Student: The target is a DUF222 domain-containing protein from Kribbella. Where does the binder sit on it?

Tutor: On a mostly helical surface that includes a short loop. The binder is an 87-residue minibinder with three helices. All structures and effects on binding here come from a prediction model, so they are presumably sensible guesses, not measurements.

Student: Here is the target sequence: MGYDEFRAEYDQVMLACLTAKLSVDGLAEQVDRLAGLLVALPPLDRNRAAADVDNLQDILRNARHAPYVDSPAFTEASRVFGLANADWGTAMERANRARQGVRDIHAIAARVPDPEEREAVLQLTEPLDLLIVALEPGR

And here is the starting binder: IEKYWRRFFFTKGAADNLAGEDDPDVKELVEALQELLILLAKYGFTAQENKRQGGNPDLEEELEDIEEDIEEVDEEIDRIAERIASR

Here is the predicted structure of the unmutated complex.
Amino acid sequence: MGYDEFRAEYDQVMLACLTAKLSVDGLAEQVDRLAGLLVALPPLDRNRAAADVDNLQDILRNARHAPYVDSPAFTEASRVFGLANADWGTAMERANRARQGVRDIHAIAARVPDPEEREAVLQLTEPLDLLIVALEPGR
Amino acid sequence: IEKYWRRFFFTKGAADNLAGEDDPDVKELVEALQELLILLAKYGFTAQENKRQGGNPDLEEELEDIEEDIEEVDEEIDRIAERIASR
């Protein structure tokens, strides 16, 4: 098996993720299948193919956060996120609001004892971090 | 409502793997995903408040409006994602 053949299969799975055509279990099965193909690749290709598999594993990990979306901590963090993402005011005012939202979500997560629930809560900081970067002058 | 969170996690994850490209379609997708996240958060907060009040017709109407907005954004995301997938 060559890398181009492996990559074509990876691209099919990634496009299914992009269009949300996979269940969580379906993605897990595809990740296991692609990981099992790594030994069939030339040694020079295995590192980049393993990185491709790692990208799919990251998607799978995030998708498994879905059961936590109804938790009280996630709901509180979602409220903080919604207020922090408000689009009124100057760019500086919006960025400051987003920064405070990030701090507040971290404070909520710090009170969550379950590591997986904590990770799900902290995921809400990522869009705020991106917003802050987008609002900075010259960026 | 959980199906739209699943959409967000799957499509966002794939889009993040494309984020290094200067591609107008990927930028449009990321913007739509941010809008979806905002609507999902608003839905969750409003639903929790409705439950705390024991059912409030005004909040129930708001939840219907938010869900309609979510469906519209989800359809937009699907159109953009299919456009990218078909290139």

How do they meet?

Tutor: Binder helix 1 lays Phe9 against target His65, Ala66 and Val69, and Phe10 beside the loop at target Leu22 and Ser23. Helix 2 lies against target Ser78, Phe81 and Pro127, while helix 3 touches target Leu18.

Student: What happens with Phe10Tyr in the binder?

Tutor: It is disfavored by the calculation, so the starting design stays. Phe10 occupies a largely nonpolar pocket lined by target Cys17, Leu22, Val24, Leu27 and Ala63. Tyrosine keeps those neighbors and hydrogen-bonds to the backbone of target Leu22, Ser23 and Val24, while binder Ala41 loses target Ser78. The new bonds may not repay the cost of taking a hydroxyl out of water.

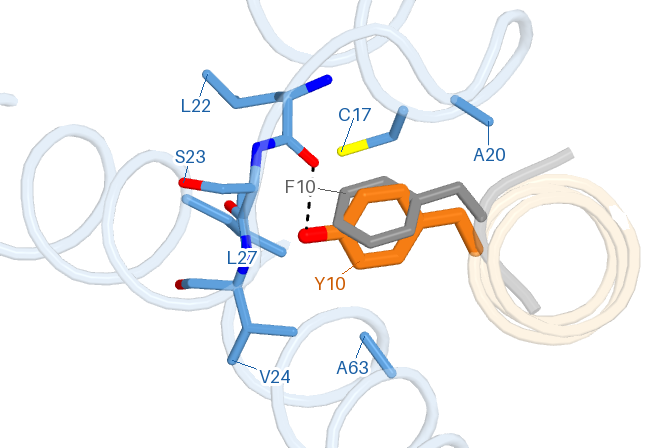
Phe10Tyr, with the old side chain in gray, the new one in orange, and target residues including Cys17, Leu22 and Val24 in blue. Only one of the repeated predictions is pictured each time, with dashes for its possible hydrogen bonds; the text follows the consensus of the predictions, so the two can differ.

Student: And Asn17Arg, farther along helix 1?

Tutor: That is predicted to strengthen binding, and the variant becomes the current lead. Asparagine touched only target Asn55. Arginine also reaches target Met14 and Ile59 and forms a salt bridge with Asp58. Its length probably helps, providing a hydrocarbon stretch for the nonpolar residues and a polar tip for the acid.

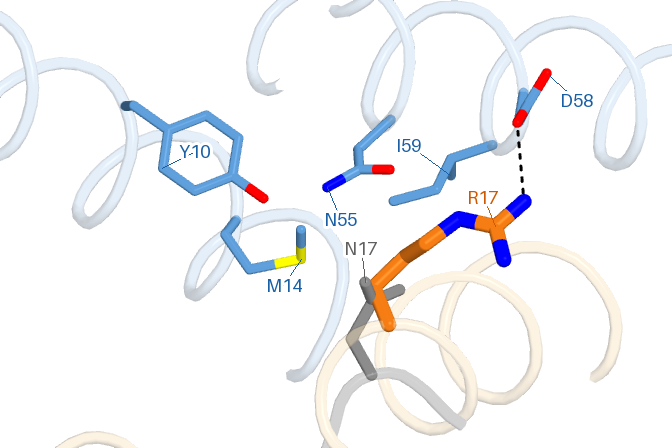
Asn17Arg with target Met14, Asn55, Asp58 and Ile59.

Student: What about Phe8Glu, in the same helix?

Tutor: It comes out far behind in the prediction. Phe8 only grazes target Gln123, yet with glutamate the binder cannot be placed reliably. So light a contact doesn't explain the result, though the ring might support the binder's own fold.

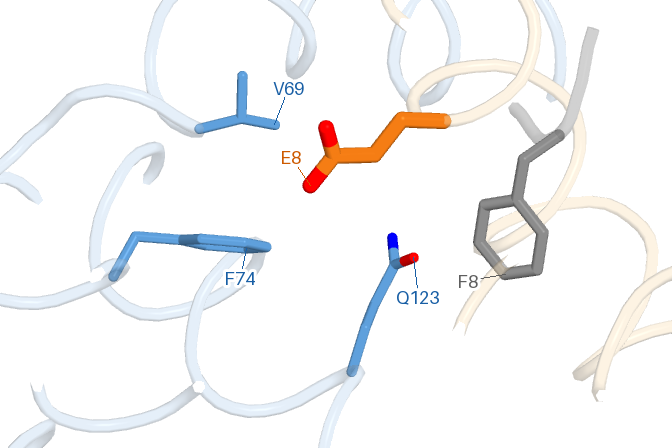
Phe8Glu, with the variant laid onto the earlier design's pose, near target Val69, Phe74 and Gln123.

Student: How does Leu29Tyr in helix 2 fare?

Tutor: It is predicted to be very damaging. Leu29 rests against target Leu18, and tyrosine keeps that contact while adding a hydrogen bond to its backbone. However, binder Thr11 loses its own bond to that backbone, and binder Phe10 and Gln48 lose target Ala20 and Thr75, respectively. The bigger ring may crowd an already occupied spot.

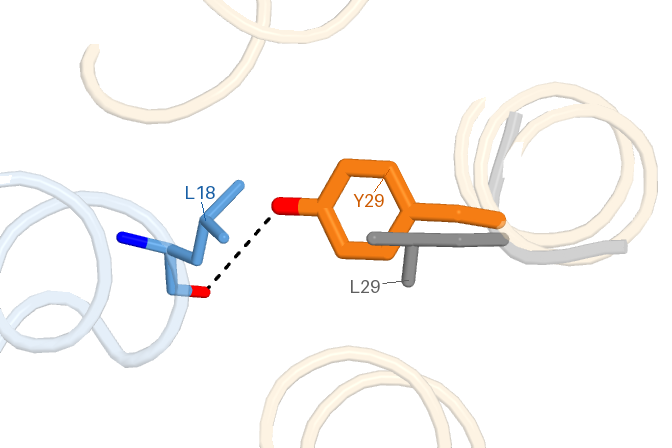
Leu29Tyr beside target Leu18.

Student: Back at binder position 17, what does Arg17Tyr do?

Tutor: It is predicted to be tolerated, with no real gain, so arginine stays. Tyrosine still lies against target Met14, Asn55 and Ile59, and a hydrogen bond to Asp58 replaces the salt bridge. That suggests a positive charge is optional here.

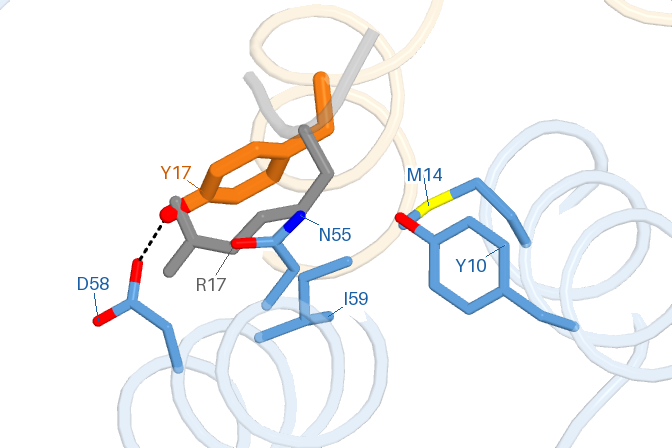
Arg17Tyr among target Met14, Asn55, Asp58 and Ile59.

Student: And Arg17His?

Tutor: It comes out about level with the current lead, which is kept. Histidine gives up the salt bridge but touches the same target residues and hydrogen-bonds to Asn55. Arginine, tyrosine and histidine all reach target Met14, Asp58 and Ile59, so that reach is probably what asparagine lacked.

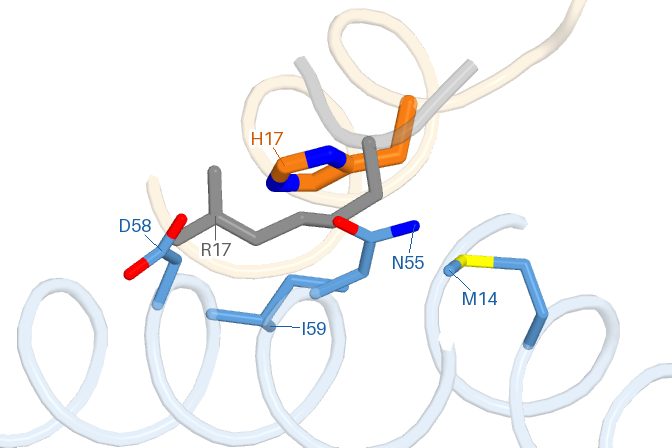
Arg17His with target Met14, Asn55, Asp58 and Ile59.

Student: What does Phe10Tyr give now that the binder carries Arg17?

Tutor: It is again predicted to weaken binding. Tyrosine hydrogen-bonds to the backbone of target Leu22, Ser23 and Val24, where phenylalanine simply nestled, and binder Glu82 loses its salt bridge to target Lys21. The same outcome in both backgrounds suggests that this pocket prefers a plain nonpolar ring.

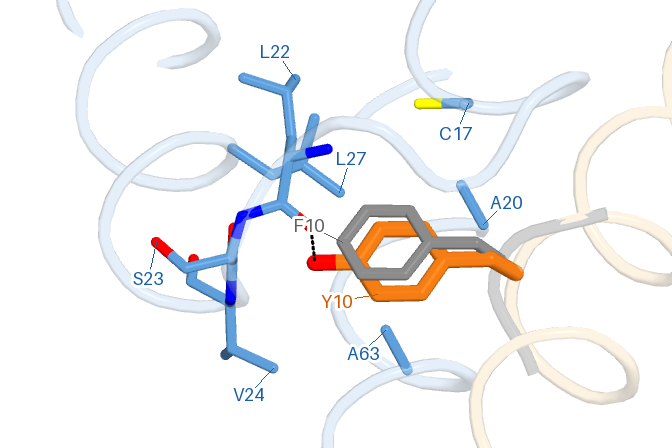
Phe10Tyr with target Cys17, Leu22, Ser23, Val24 and Leu27.

Student: What about Leu37His in helix 2?

Tutor: The calculation strongly favors it, making this the current lead. Leucine touched target Leu124 and Pro127, whereas histidine touches Glu126 and Pro127. The binder also shifts: its Trp5 gains target Ser78 and Leu124, and its Phe8 settles against target Gln123, although its Phe10 loses some loop contact. A compact polar ring may suit this partly polar patch, but its local effect is hard to separate from the shift.

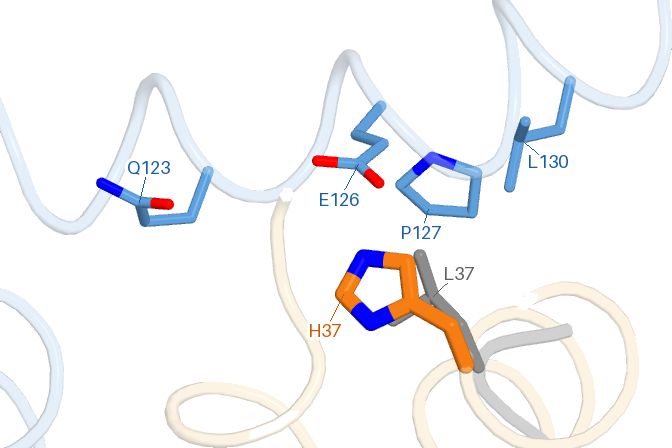
Leu37His, with the old binder laid onto the new pose, near target Gln123, Glu126, Pro127 and Leu130.

Student: Suppose Lys3Glu, Phe9Tyr, Gln48Asp and Asp78Glu come together.

Tutor: The combination is predicted to be advantageous, and all four pass into the current lead. In helix 1, position 3 has no lasting target contact either way. Tyr9 keeps target Asn62, His65 and Ala66, adds Ala63, and leaves Val69, Phe74 and Gln123. In helix 2, Asp48 touches target Thr75, giving up glutamine's hydrogen bonds to Ser78 and the Val69 backbone. In helix 3, Glu78 loses aspartate's salt bridge to target Lys21.

The pose moves too, restoring a hydrogen bond from binder Arg6 to the backbone of target Leu22. This variant alone cannot tell us which mutation deserves the credit.

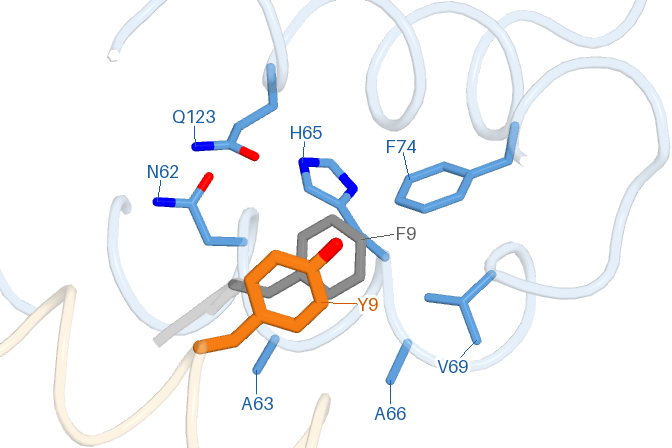
Phe9Tyr with target Asn62, Ala63, His65, Ala66, Val69 and Phe74.

Student: How does Ala41Trp in helix 2 compare?

Tutor: It falls far behind in the prediction. Alanine sits against target Ser78 and Phe81. Tryptophan adds target Leu124, but binder His37 loses target Phe81 and Pro127, and binder Ile38 loses target Asn85. The bulky ring seems to gain its contact by displacing its neighbors.

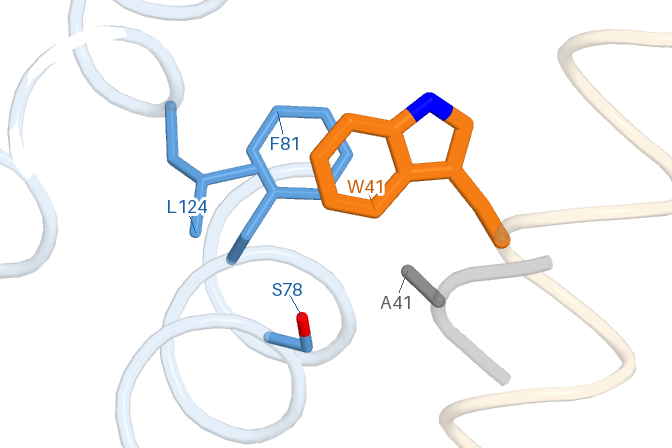
Ala41Trp with target Ser78, Phe81 and Leu124.

Student: And Ala41Val?

Tutor: Valine is predicted to be tolerated but no better, so alanine remains. It touches the same target Ser78 and Phe81, and binder His37 keeps its partners, although binder Ile38 again loses target Asn85. There appears to be room for a small branched side chain.

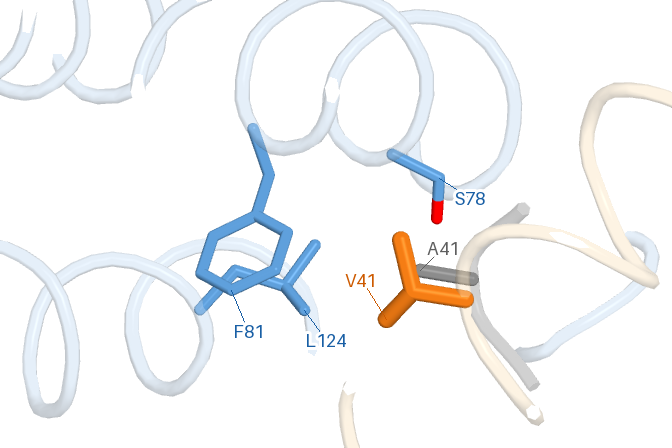
Ala41Val with target Ser78, Phe81 and Leu124.

Student: What does Asn50Ser do, later in that helix?

Tutor: It is neutral in the calculation and isn't carried forward. Neither side chain has a steady contact with the target, which fits the lack of change.

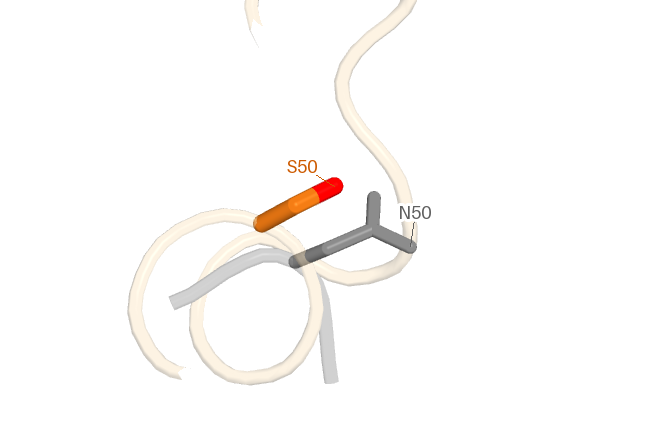
Asn50Ser, with no target residue near enough to be drawn.

Student: What about Ala14Val in helix 1?

Tutor: It is predicted to weaken binding greatly. Both side chains touch target Met14, Cys17 and Leu18. With valine, though, binder Thr11 and the binder's own Leu18 no longer rest against target Leu18, and binder Phe10 loses target Ala20. A new salt bridge from binder Lys12 to target Glu126 apparently cannot compensate. The fit is probably much tighter here than at position 41.

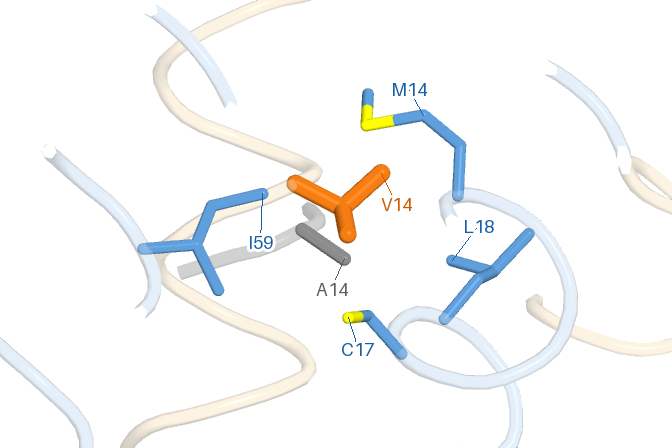
Ala14Val with target Met14, Cys17, Leu18 and Ile59.

Student: How about Arg6Gln, Tyr9Met, Arg17Tyr and Ala85Glu in one variant?

Tutor: That set is strongly disfavored by the calculation. Gln6 touches target Ala66 instead of bonding to the Leu22 backbone. Met9 keeps target His65 and Ala66 but trades Asn62 and Ala63 for Phe74. Tyr17 loses target Met14 and the salt bridge to Asp58. In helix 3, Glu85 leans on target Leu15, which alanine only brushed. The pose shifts as well. Arg17Tyr was tolerated alone in an earlier background, which casts suspicion on the others without singling one out.

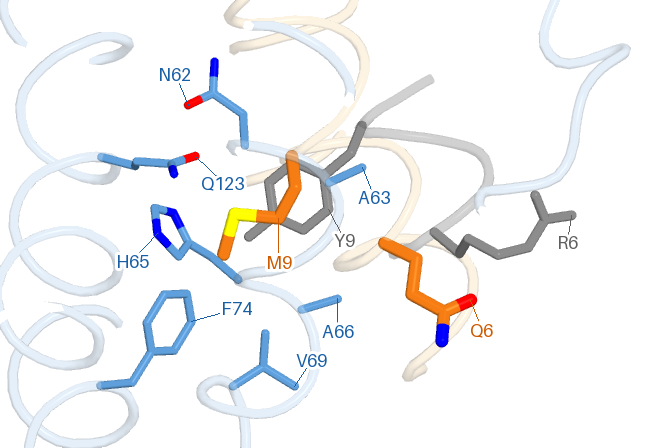
Tyr9Met and Arg6Gln with target Asn62, Ala63, His65, Ala66 and Phe74.

Student: What happens with His37Tyr?

Tutor: It comes out behind in the prediction. Histidine in the current lead touches target Phe81, Leu124 and Pro127. Tyrosine loses Phe81 and hydrogen-bonds to the backbone of target Gln123, while binder Ala41 loses target Ser78. Since histidine outdoes both leucine and tyrosine, the site may prefer a side chain that is both compact and polar.

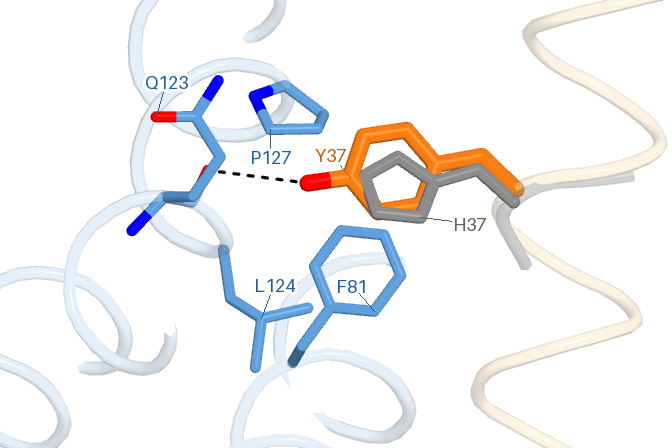
His37Tyr with target Phe81, Gln123, Leu124 and Pro127.

Student: And Tyr9Phe, which restores the starting residue?

Tutor: It is predicted to be highly damaging. Phenylalanine leaves target Ala63 and returns to Val69, Phe74 and Gln123. The binder shifts, its Phe10 losing target Ala20 and its Thr11 losing the backbone bond to target Leu18. This isolates one mutation from the earlier combination and suggests that the hydroxyl matters in the current lead. Tyr9 shows no steady hydrogen bond to the target, so it may act by steering where the ring sits.

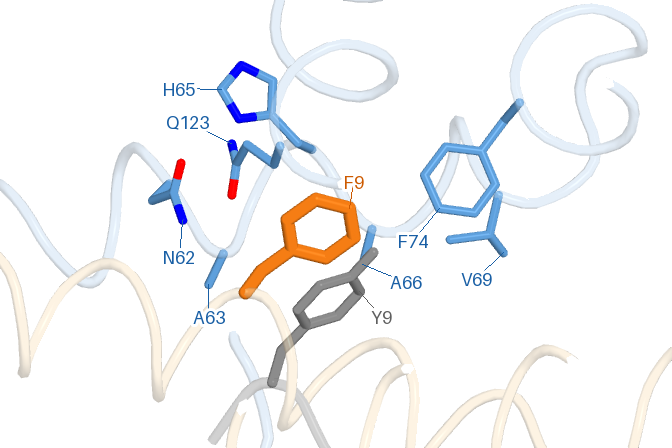
Tyr9Phe with target Asn62, Ala63, Val69, Phe74 and Gln123.

Student: What if Tyr9Phe comes with Thr11Phe, His37Leu and Ala41Gly?

Tutor: The calculation strongly disfavors that variant, and no reliable placement emerges, so its contacts are unknown. It undoes Tyr9 and His37, replaces the threonine that bonded to target Leu18, and removes the methyl group facing target Ser78 and Phe81. Glycine also tends to destabilize helices. Any of these could contribute.

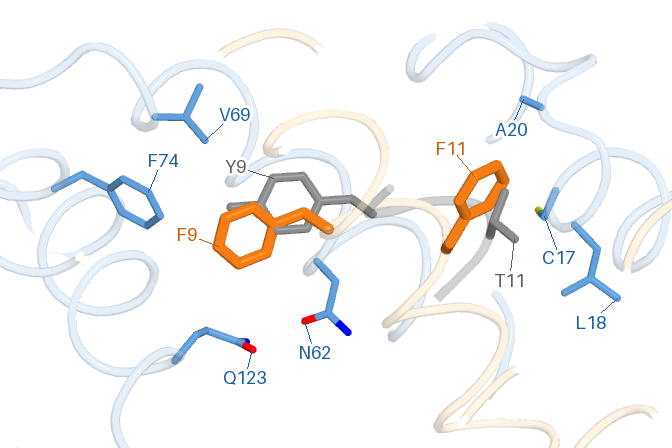
Tyr9Phe and Thr11Phe with target Cys17, Leu18, Ala20, Asn62 and Val69.

Student: How does Ala14Tyr fare?

Tutor: It lands far behind the current lead in the prediction. Tyrosine keeps target Met14 and Leu18 but loses Cys17, while binder Tyr9 loses target Ala63 and binder Phe10 loses target Ile59. As with valine, extra bulk probably stops helix 1 from seating closely.

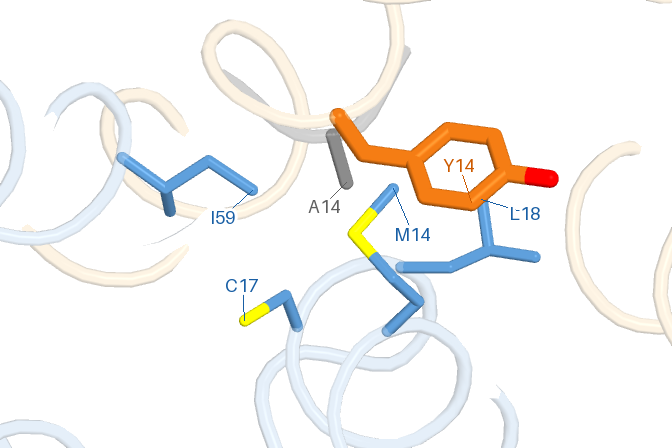
Ala14Tyr with target Met14, Cys17, Leu18 and Ile59.

Student: And Tyr9Ile, Phe10Met, Phe45Met and Glu82Asp together?

Tutor: They are predicted to weaken binding sharply. Ile9 retains only target Asn62. Met10 reaches target Val24, Leu27 and Ala63, but loses Cys17, Ile59 and the loop. In helix 2, Met45 still touches target Arg79, without the former backbone hydrogen bond or the Ser78 contact. In helix 3, Asp82 keeps the salt bridge to target Lys21 but loses Thr19. Removing the aromatic rings plausibly leaves the interface underfilled, though no single mutation can be blamed.

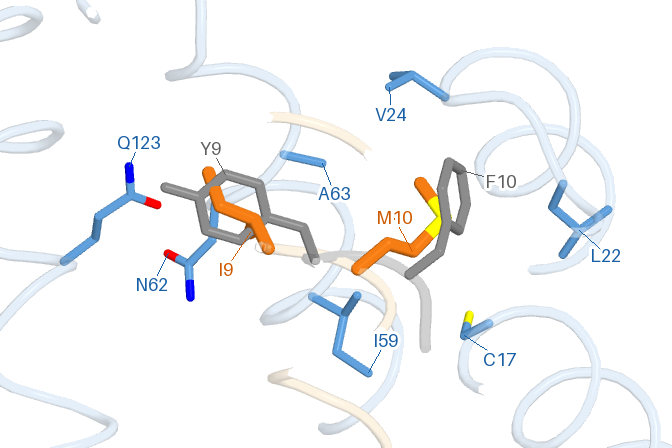
Phe10Met and Tyr9Ile with target Cys17, Leu22, Val24, Ile59, Asn62 and Ala63.

Student: Which design is best overall?

Tutor: The one carrying Lys3Glu, Phe9Tyr, Asn17Arg, Leu37His, Gln48Asp and Asp78Glu. It comes out far ahead of the start in the prediction, and its interface is modelled with confidence.

Its sequence is: IEEYWRRFYFTKGAADRLAGEDDPDVKELVEALQELHILLAKYGFTADENKRQGGNPDLEEELEDIEEDIEEVDEEIERIAERIASR

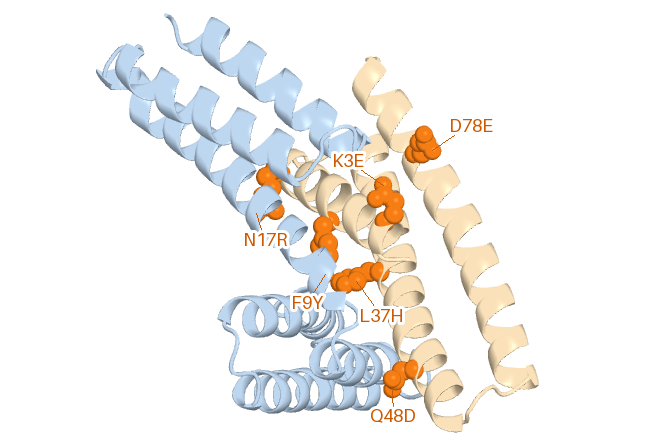
The whole final complex, with the target in pale blue, the binder in pale orange, and side chains that differ from the start as orange spheres.

Student: So what does this target want from a binder?

Tutor: On helix 1, the predictions favor phenylalanine at position 10 in the pocket by target Cys17, Val24 and Leu27, and tyrosine at 9 against target Asn62, Ala63, His65 and Ala66. They favor alanine at 14, and at 17 a side chain that reaches target Met14 and Asp58, with arginine, tyrosine and histidine about equal where compared singly. Binder Arg6 and Thr11 bond to the target backbone, though neither is changed on its own.

On helix 2, they favor leucine at 29 against target Leu18, histidine at 37 by target Phe81 and Pro127, and a small residue such as alanine or valine at 41.

They disfavor a hydroxyl on the ring at 10, glutamate in place of Phe8, added bulk at 14, tyrosine at 29 or 37, and tryptophan at 41. Across this site, the predictions tend to favor a side chain that fits and leaves its neighbors seated over one that gains a hydrogen bond at their expense.